The target was a CopG family transcriptional regulator from Bacillaceae.

Target sequence: MPKINRGKTVKLSIRLSTRARQNIDMAAENLGISSGGVILFELTKILNSLPSLKELDDMENRITLERKHFVLTVKEEMMDRINELAEDFVIKKNVLIGMIISEHFENIVDLQTAEKTEPKKIMVQVNKSLKKKMMEYSEEHFIPFSGLVTYSILEGPYEGFPSYEDSETVQFFTNVPEYVGEIVKEEADAANVREHFYTSLCLYKQFMTPEGRFYR

Starting minibinder sequence: SSRALNFTYEGIRALALKLFILKYGEELKTMSLEEQRQKFKVHLYGVIEYNFNLTEEEKLEVVNQ

Structure prediction before any mutation:
């Protein structure tokens, strides 16, 4: 059995604005994952699109961070990245991170008022290579399959025939919010495909094509 | 958002062919052309059954084209 280097994790304590916290909680309900998972879901993108010092100063004058802390578990590599950024900006890391995360989540415009939903178990069948990419992303970012599948369905399918480098398929079950399951049912029926095939097209777009969010 | 998917019969056959070659590529080198055709028909039928909601008539049309 090969040894797997899973990396070390550390705790990151942050302060969020009230509006950012509300939007994070709403996104968490819509995706059927934890609020921490929502932040982790976006964190790489946030850290790759940093503000200028002027923009950060403007944020500091506009954004008020709550006193209550929010704790995330992150990979040590991510903490090292945050420390480097804080050092480069000559700013304490808790101020830097709290401000940029809050700015990001205050400006998300596609959030809708979530209805209380029950989870619905759906069957997913994907090529082995696609599941491998999902596993790697899930382990790296601490996002469960349910969140990856839910997000992918909400973003929509690859518009075409998938092209895999393997023919072996694997099947698994995951939970999605009930309304997401209804989207799959409606869209699959409209396209004359099985629900699991429709779901696989959504995952293919996100993990196997350059336009996908989870693409390497 | 506009999510109009349109899977043509030719596209379904092309998908099935790519998967067939990946699965049986080396084995195909030892088969006659007729053996390959029959094996592909079985494979194609399975790809349709597992992934698409076609009527039996449509399924046979794709397979026997």

However plausible, these structures and binding effects were computed, not measured.

## Variant 1: position 19

The binder received lysine in place of Leu19, a residue of its first helix that lay against target Ser167. The calculation favored the substitution, and this variant became the reference, the design to be built on and compared against. Lys19 only grazed Ser167, so direct contacts did not explain the gain. A charged side chain may simply have suited this polar edge better than a hydrophobic one.

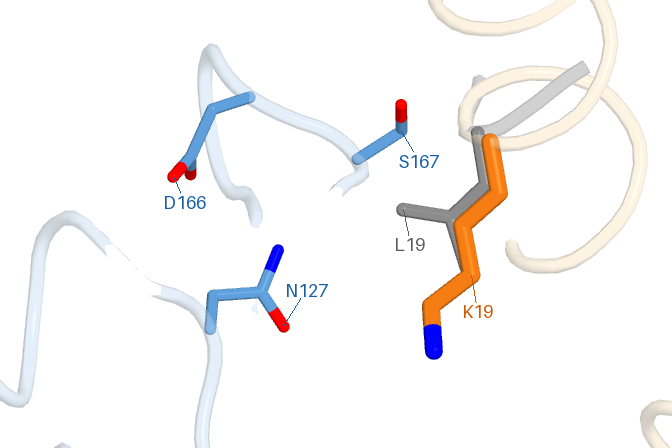
Lysine (orange) in place of Leu19 (gray), with target Asn127, Asp166 and Ser167 (blue). Each close-up shows one of several predicted models, with close polar atoms joined by dashes; the text counts only contacts that most of the models share.

## Variant 2: positions 11, 22 and 52

This variant had leucine in place of Gly11, lysine in place of Leu22 and tryptophan in place of Phe52. In the first helix, Gly11 had brushed target Phe161 and Leu22 had met target Glu165 and Asp166; the loop residue Phe52 had rested on target Val193 and Phe197. A large loss was predicted. No reliable binding arrangement emerged. Added bulk at position 11 or 52 may have crowded the hydrophobic surface, but neither substitution was isolated.

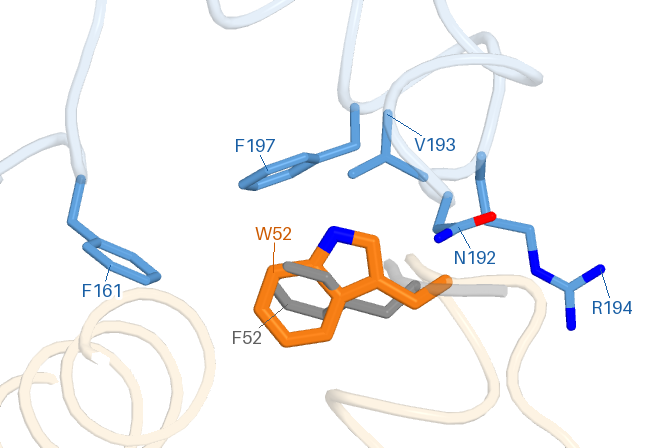
Tryptophan in place of Phe52, overlaid on the reference pose, with target Phe161, Val193 and Phe197.

## Variant 3: positions 4, 11 and 23

Next came asparagine in place of Ala4, in the N-terminal loop, with valine in place of Gly11 and threonine in place of Lys23, both in the first helix. The old residues had lightly touched target Glu159, Phe161 and Ser167, respectively. The set was strongly disfavored by the calculation, and the binder's placement became uncertain. Valine, branched and poorly suited to helices, was one possible cause.

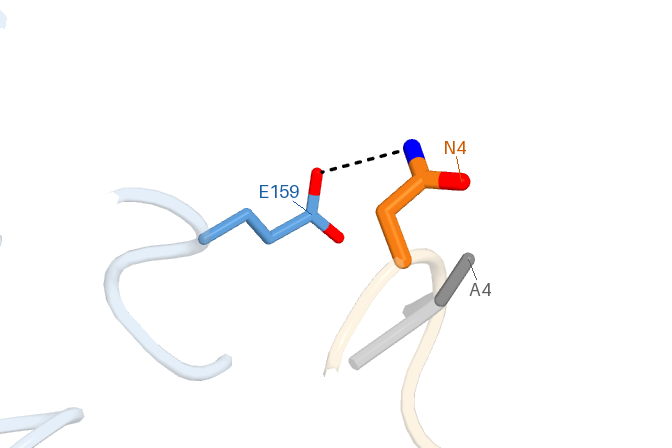
Asparagine in place of Ala4, with target Glu159.

## Variant 4: position 22

The only substitution was methionine in place of Leu22, which had leaned on target Glu165 and Asp166. It was predicted to destabilize the complex, so leucine stayed. Met22 kept both neighbors and also reached target Ser167, but the salt bridge from binder Lys18 to target Glu165 disappeared. The longer, more flexible side chain may have disturbed its surroundings more than the added contact repaid.

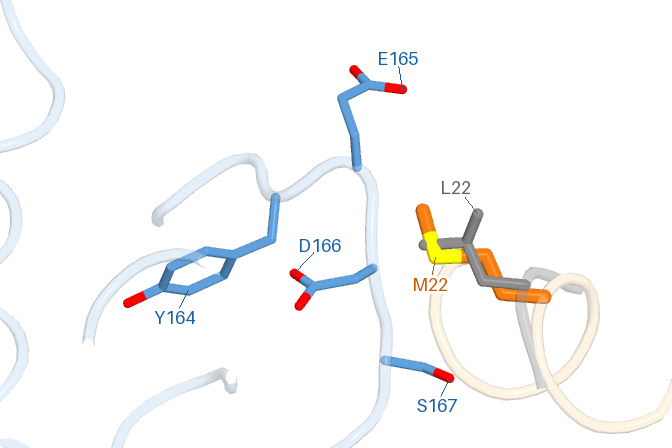
Methionine in place of Leu22, with target Glu165, Asp166 and Ser167.

## Variant 5: positions 4, 22 and 53

Methionine in place of Leu22 was tried again, with valine in place of Ala4 and valine in place of Asn53. Leu22 had adjoined target Glu165 and Asp166, and Ala4 had skimmed target Glu159. Asn53, in the loop after the second helix, had nestled against target Asn192 and Val193 and hydrogen-bonded to their backbones. The combination was predicted to be severely damaging, and it yielded no dependable structure. Methionine had already been unfavorable alone, and valine may have fitted the polar setting of position 53 poorly.

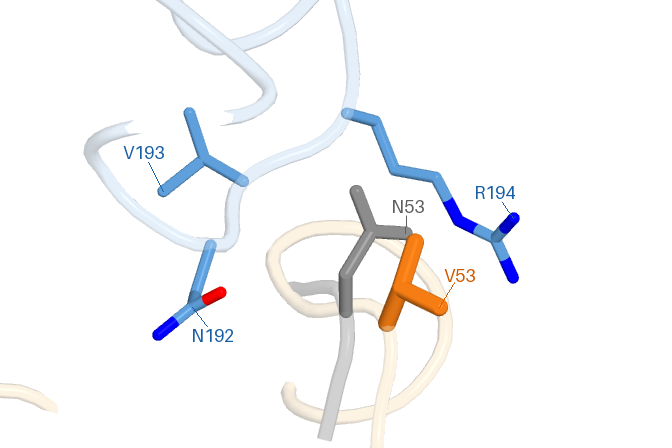
Valine in place of Asn53, overlaid on the reference pose, with target Asn192, Val193 and Arg194.

## Variant 6: position 51

The second helix received tyrosine in place of Asn51, which had touched target Phe197 and shared a backbone-to-backbone hydrogen bond with target Arg194. This substitution alone brought a large predicted loss. The complex could no longer be modelled with confidence. A residue held so near the target's backbone probably had too little room for an aromatic ring.

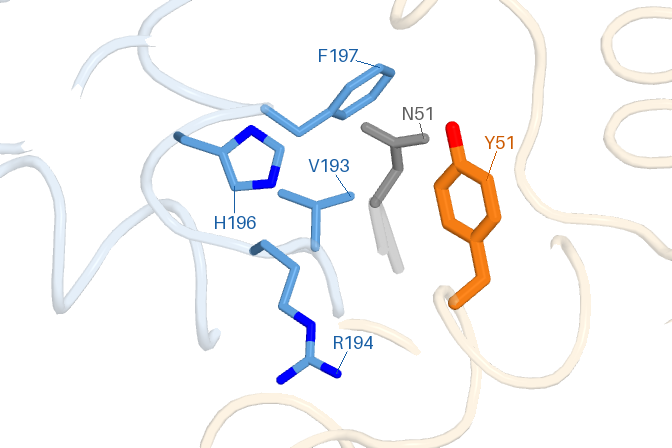
Tyrosine in place of Asn51, overlaid on the reference pose, with target Arg194, His196 and Phe197.

## Variant 7: positions 5, 6 and 11

This variant carried methionine in place of Leu5, methionine in place of Asn6 and alanine in place of Gly11. In the N-terminal loop, Leu5 had sat among target Pro157, Ala191 and Tyr198, while Asn6 had no lasting partner. Gly11 had bordered target Phe161. The calculation heavily disfavored the set and found no convincing placement. Leucine's branched shape may have fitted its hydrophobic niche better than methionine, although the other substitutions could have contributed.

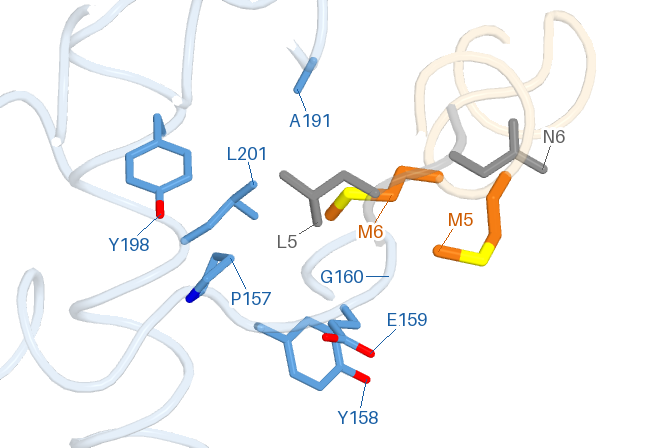
Methionines in place of Leu5 and Asn6, overlaid on the reference pose, with target Pro157, Ala191 and Tyr198.

## Variant 8: positions 15, 49 and 53

The substitutions were lysine in place of Leu15, aspartate in place of Glu49 and histidine in place of Asn53. Leu15, in the first helix, had covered target Phe161 and Pro162. The backbone of Glu49, in the second, had hydrogen-bonded to target Arg194, and Asn53 had engaged target Asn192 and Val193. Together they were predicted to destabilize the complex greatly. The new contacts could not be assigned, but placing lysine's charge against a hydrophobic patch was a plausible cost.

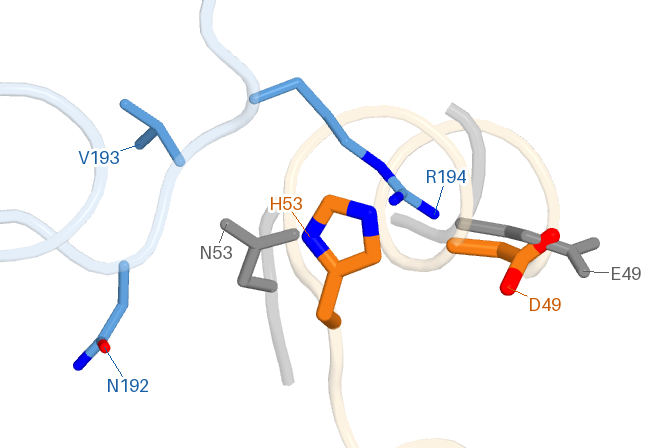
Histidine in place of Asn53 and aspartate in place of Glu49, overlaid on the reference pose, with target Asn192, Val193 and Arg194.

## Variant 9: positions 11, 18 and 50

Alanine in place of Gly11, beside target Phe161, was combined with arginine in place of Lys18 and glutamate in place of Tyr50. From the first helix, Lys18 had formed a salt bridge with target Glu165 and hydrogen bonds to target Ser163 and the Tyr164 backbone. From the second, Tyr50 had lain against target Gln125 and His196, hydrogen-bonding to each.

The result was a predicted loss. Ala11 met Phe161 more fully, but binder Ile12 lost that contact, and binder Asn53 eased away from target Val193. Arg18 lacked the bond to Ser163, and Glu50 kept tyrosine's hydrogen bonds without its close fit. Even a methyl group at position 11 may have displaced Ile12, though the effects could not be separated.

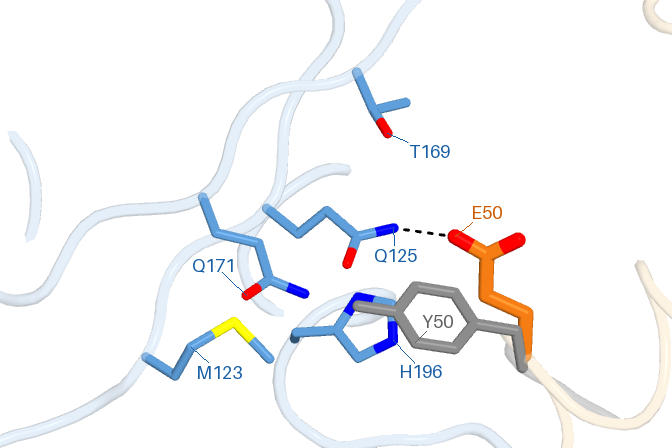
Glutamate in place of Tyr50, with target Gln125 and His196.

## Variant 10: positions 15, 18 and 51

Here the binder had tryptophan in place of Leu15, glutamate in place of Lys18 and glutamine in place of Asn51. On the target, Leu15 had contacted Phe161 and Pro162, Lys18 had engaged Ser163 through Glu165, and Asn51 had met Arg194 and Phe197. The set was predicted to stabilize the complex, and the variant became the reference.

Trp15 kept leucine's partners, reached target Phe197 and hydrogen-bonded to the Pro162 backbone. Glu18 retained only the bond to Ser163, while Gln51 preserved asparagine's contacts. Binder Leu22 and Lys23 settled against target Ser167, though Asn53 again eased away from target Val193. Tryptophan's broad ring and NH donor may have outweighed the lost salt bridge, but it was not tested alone.

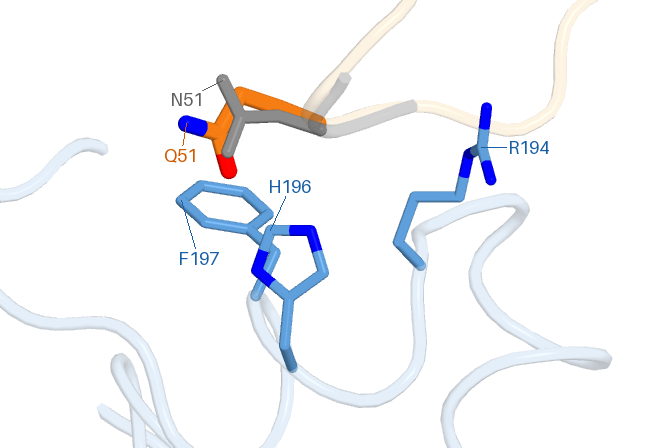
Glutamine in place of Asn51, with target Arg194, His196 and Phe197.

## Variant 11: positions 50, 51 and 53

This variant put aspartate in place of Tyr50, asparagine back in place of Gln51 and glutamine in place of Asn53. Their target partners had been Gln125 and His196 for Tyr50, Arg194 and Phe197 for Gln51, and Asn192 and Val193 for Asn53. The combination was predicted to be advantageous, and all three substitutions entered the reference.

Gln53 kept the existing hydrogen bonds, added one to target Asp189 and fitted more closely against Val193. Asp50 preserved tyrosine's hydrogen bonds without its ring contacts, Asn51 matched glutamine's interactions, and binder Lys23 drew back from target Ser167. The longer reach of Gln53 offered a reasonable, unproven explanation.

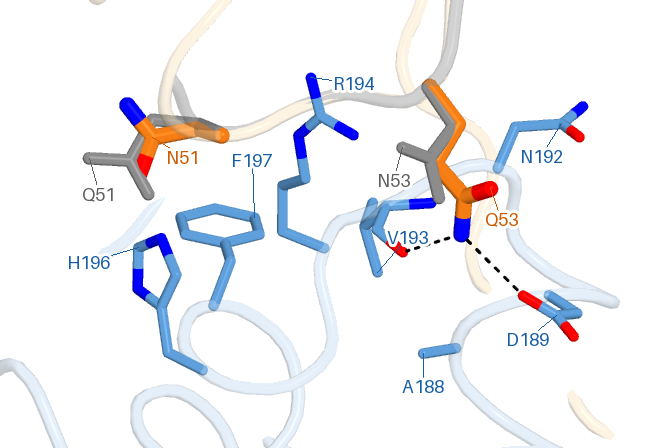
Glutamine in place of Asn53 and asparagine in place of Gln51, with target Asp189, Asn192, Val193, Arg194 and Phe197.

## Variant 12: position 19

The first helix received arginine in place of Lys19, which by then had no persistent contact with the target. The substitution was predicted to be tolerated, with essentially no change, and lysine was kept. Arg19 only skimmed target Asn127, Tyr164, Ser167 and Thr169, while binder Phe7 gained contact with target Gly160. Either long, positive side chain apparently served at this edge.

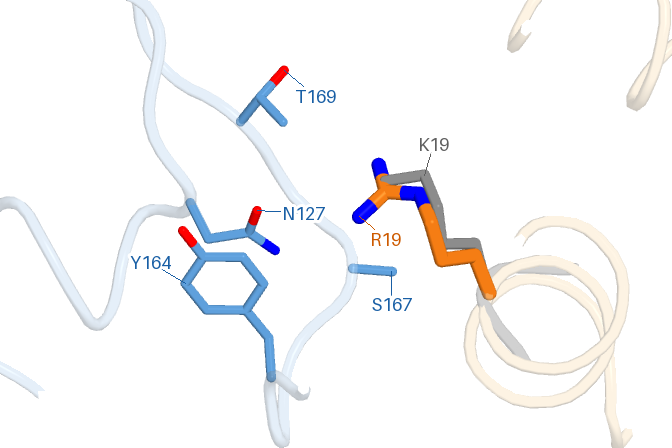
Arginine in place of Lys19, with target Asn127, Tyr164, Ser167 and Thr169.

## Variant 13: positions 49, 51 and 53

Aspartate in place of Glu49 came with tyrosine in place of Asn51 and asparagine in place of Gln53. The backbones of Glu49 and Asn51 had hydrogen-bonded to target Arg194, and Gln53 had engaged target Asp189, Asn192 and Val193. The calculation strongly disfavored the variant, leaving its binding geometry unresolved. Tyr51 was the likeliest cause, since it had produced a large predicted loss alone, whereas earlier references had accommodated Asn53.

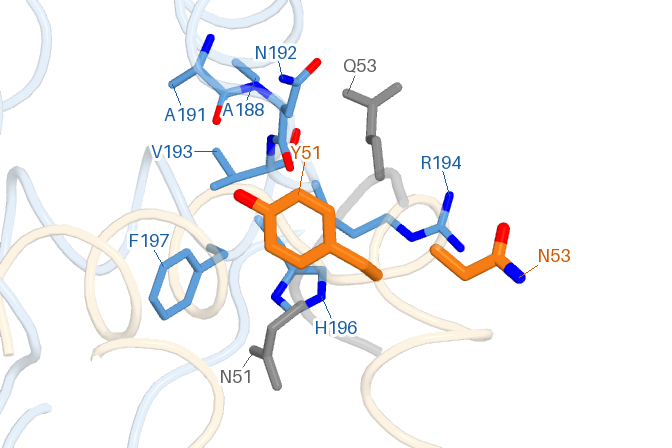
Asparagine in place of Gln53 and tyrosine in place of Asn51, overlaid on the reference pose, with target Asn192, Arg194 and Phe197.

## Variant 14: positions 3, 50 and 53

The binder carried glutamate in place of Arg3, histidine in place of Asp50 and leucine in place of Gln53. Arg3, in the N-terminal loop, had no regular partner. Asp50 had hydrogen-bonded to target Gln125 and His196, and Gln53 to target Asp189, Asn192 and Val193. The predicted loss was large, and no trustworthy complex was obtained. Leucine could not supply glutamine's side-chain hydrogen bonds, which may have been part of the reason.

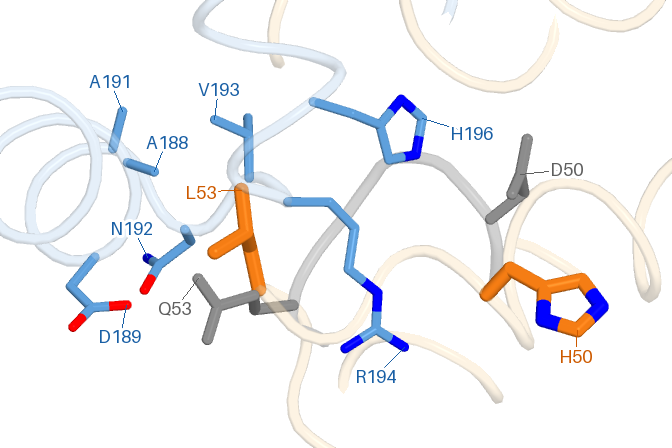
Leucine in place of Gln53 and histidine in place of Asp50, overlaid on the reference pose, with target Asp189, Asn192 and His196.

## Variant 15: positions 5, 18 and 51

This variant had glutamate in place of Leu5, glycine in place of Glu18 and glutamate in place of Asn51. Leu5 had been surrounded by target Pro157, Glu159, Ala191, Tyr198 and Leu201. Glu18 had only grazed target Ser163, and Asn51 had met target Arg194 and Phe197. The set was predicted to be damaging and was not kept. Glu51 preserved asparagine's contacts, but neither Glu5 nor Gly18 consistently touched the target. Vacating leucine's largely hydrophobic niche probably mattered, and glycine may also have loosened the helix.

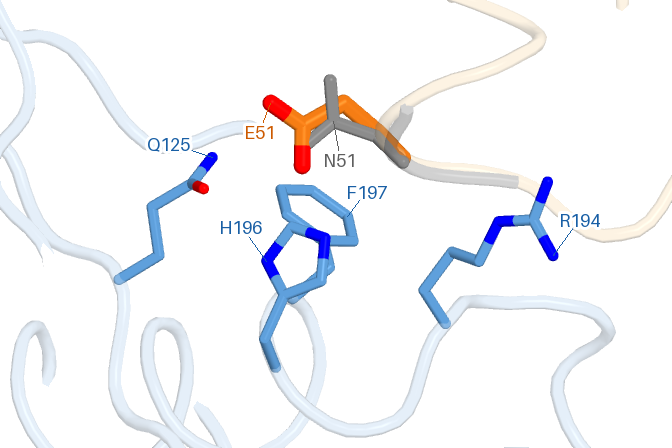
Glutamate in place of Asn51, with target Gln125, Arg194, His196 and Phe197.

## What the predictions favored

Variant 11 was the best design, strongly favored over the start by the calculation and with a confidently modelled interface. It differed from the start in carrying Trp15, Glu18, Lys19, Asp50 and Gln53.

Final sequence: SSRALNFTYEGIRAWALEKFILKYGEELKTMSLEEQRQKFKVHLYGVIEDNFQLTEEEKLEVVNQ

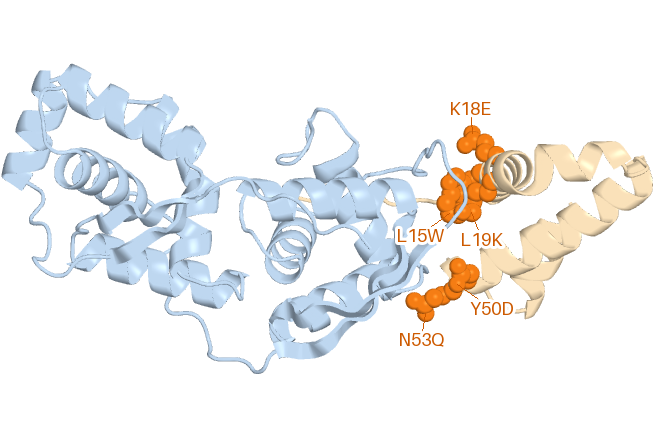
The whole final complex, with the target pale blue, the binder pale orange and the side chains that differ from the start as orange spheres.

The predictions favored a binder that covered the target's hydrophobic surface. Binder Leu5 filled the niche by target Tyr198, while binder Phe7, Ile12, Trp15 and Phe52 covered the patch around target Phe161, Val193 and Phe197. Beside this patch, binder residues 49 to 51 and 53 made backbone hydrogen bonds to the target. Polar side chains suited this segment: aspartate at 50 facing target Gln125, an amide at 51, and glutamine at 53 reaching target Asp189. At the binder's edge, lysine or arginine was preferred to leucine at 19, and leucine to methionine at 22.

The clearest thing to avoid was tyrosine at binder position 51. On the weaker evidence of combined substitutions, the predictions also argued against charge at 5 or 15, anything larger than glycine at 11, and hydrophobic side chains at 53.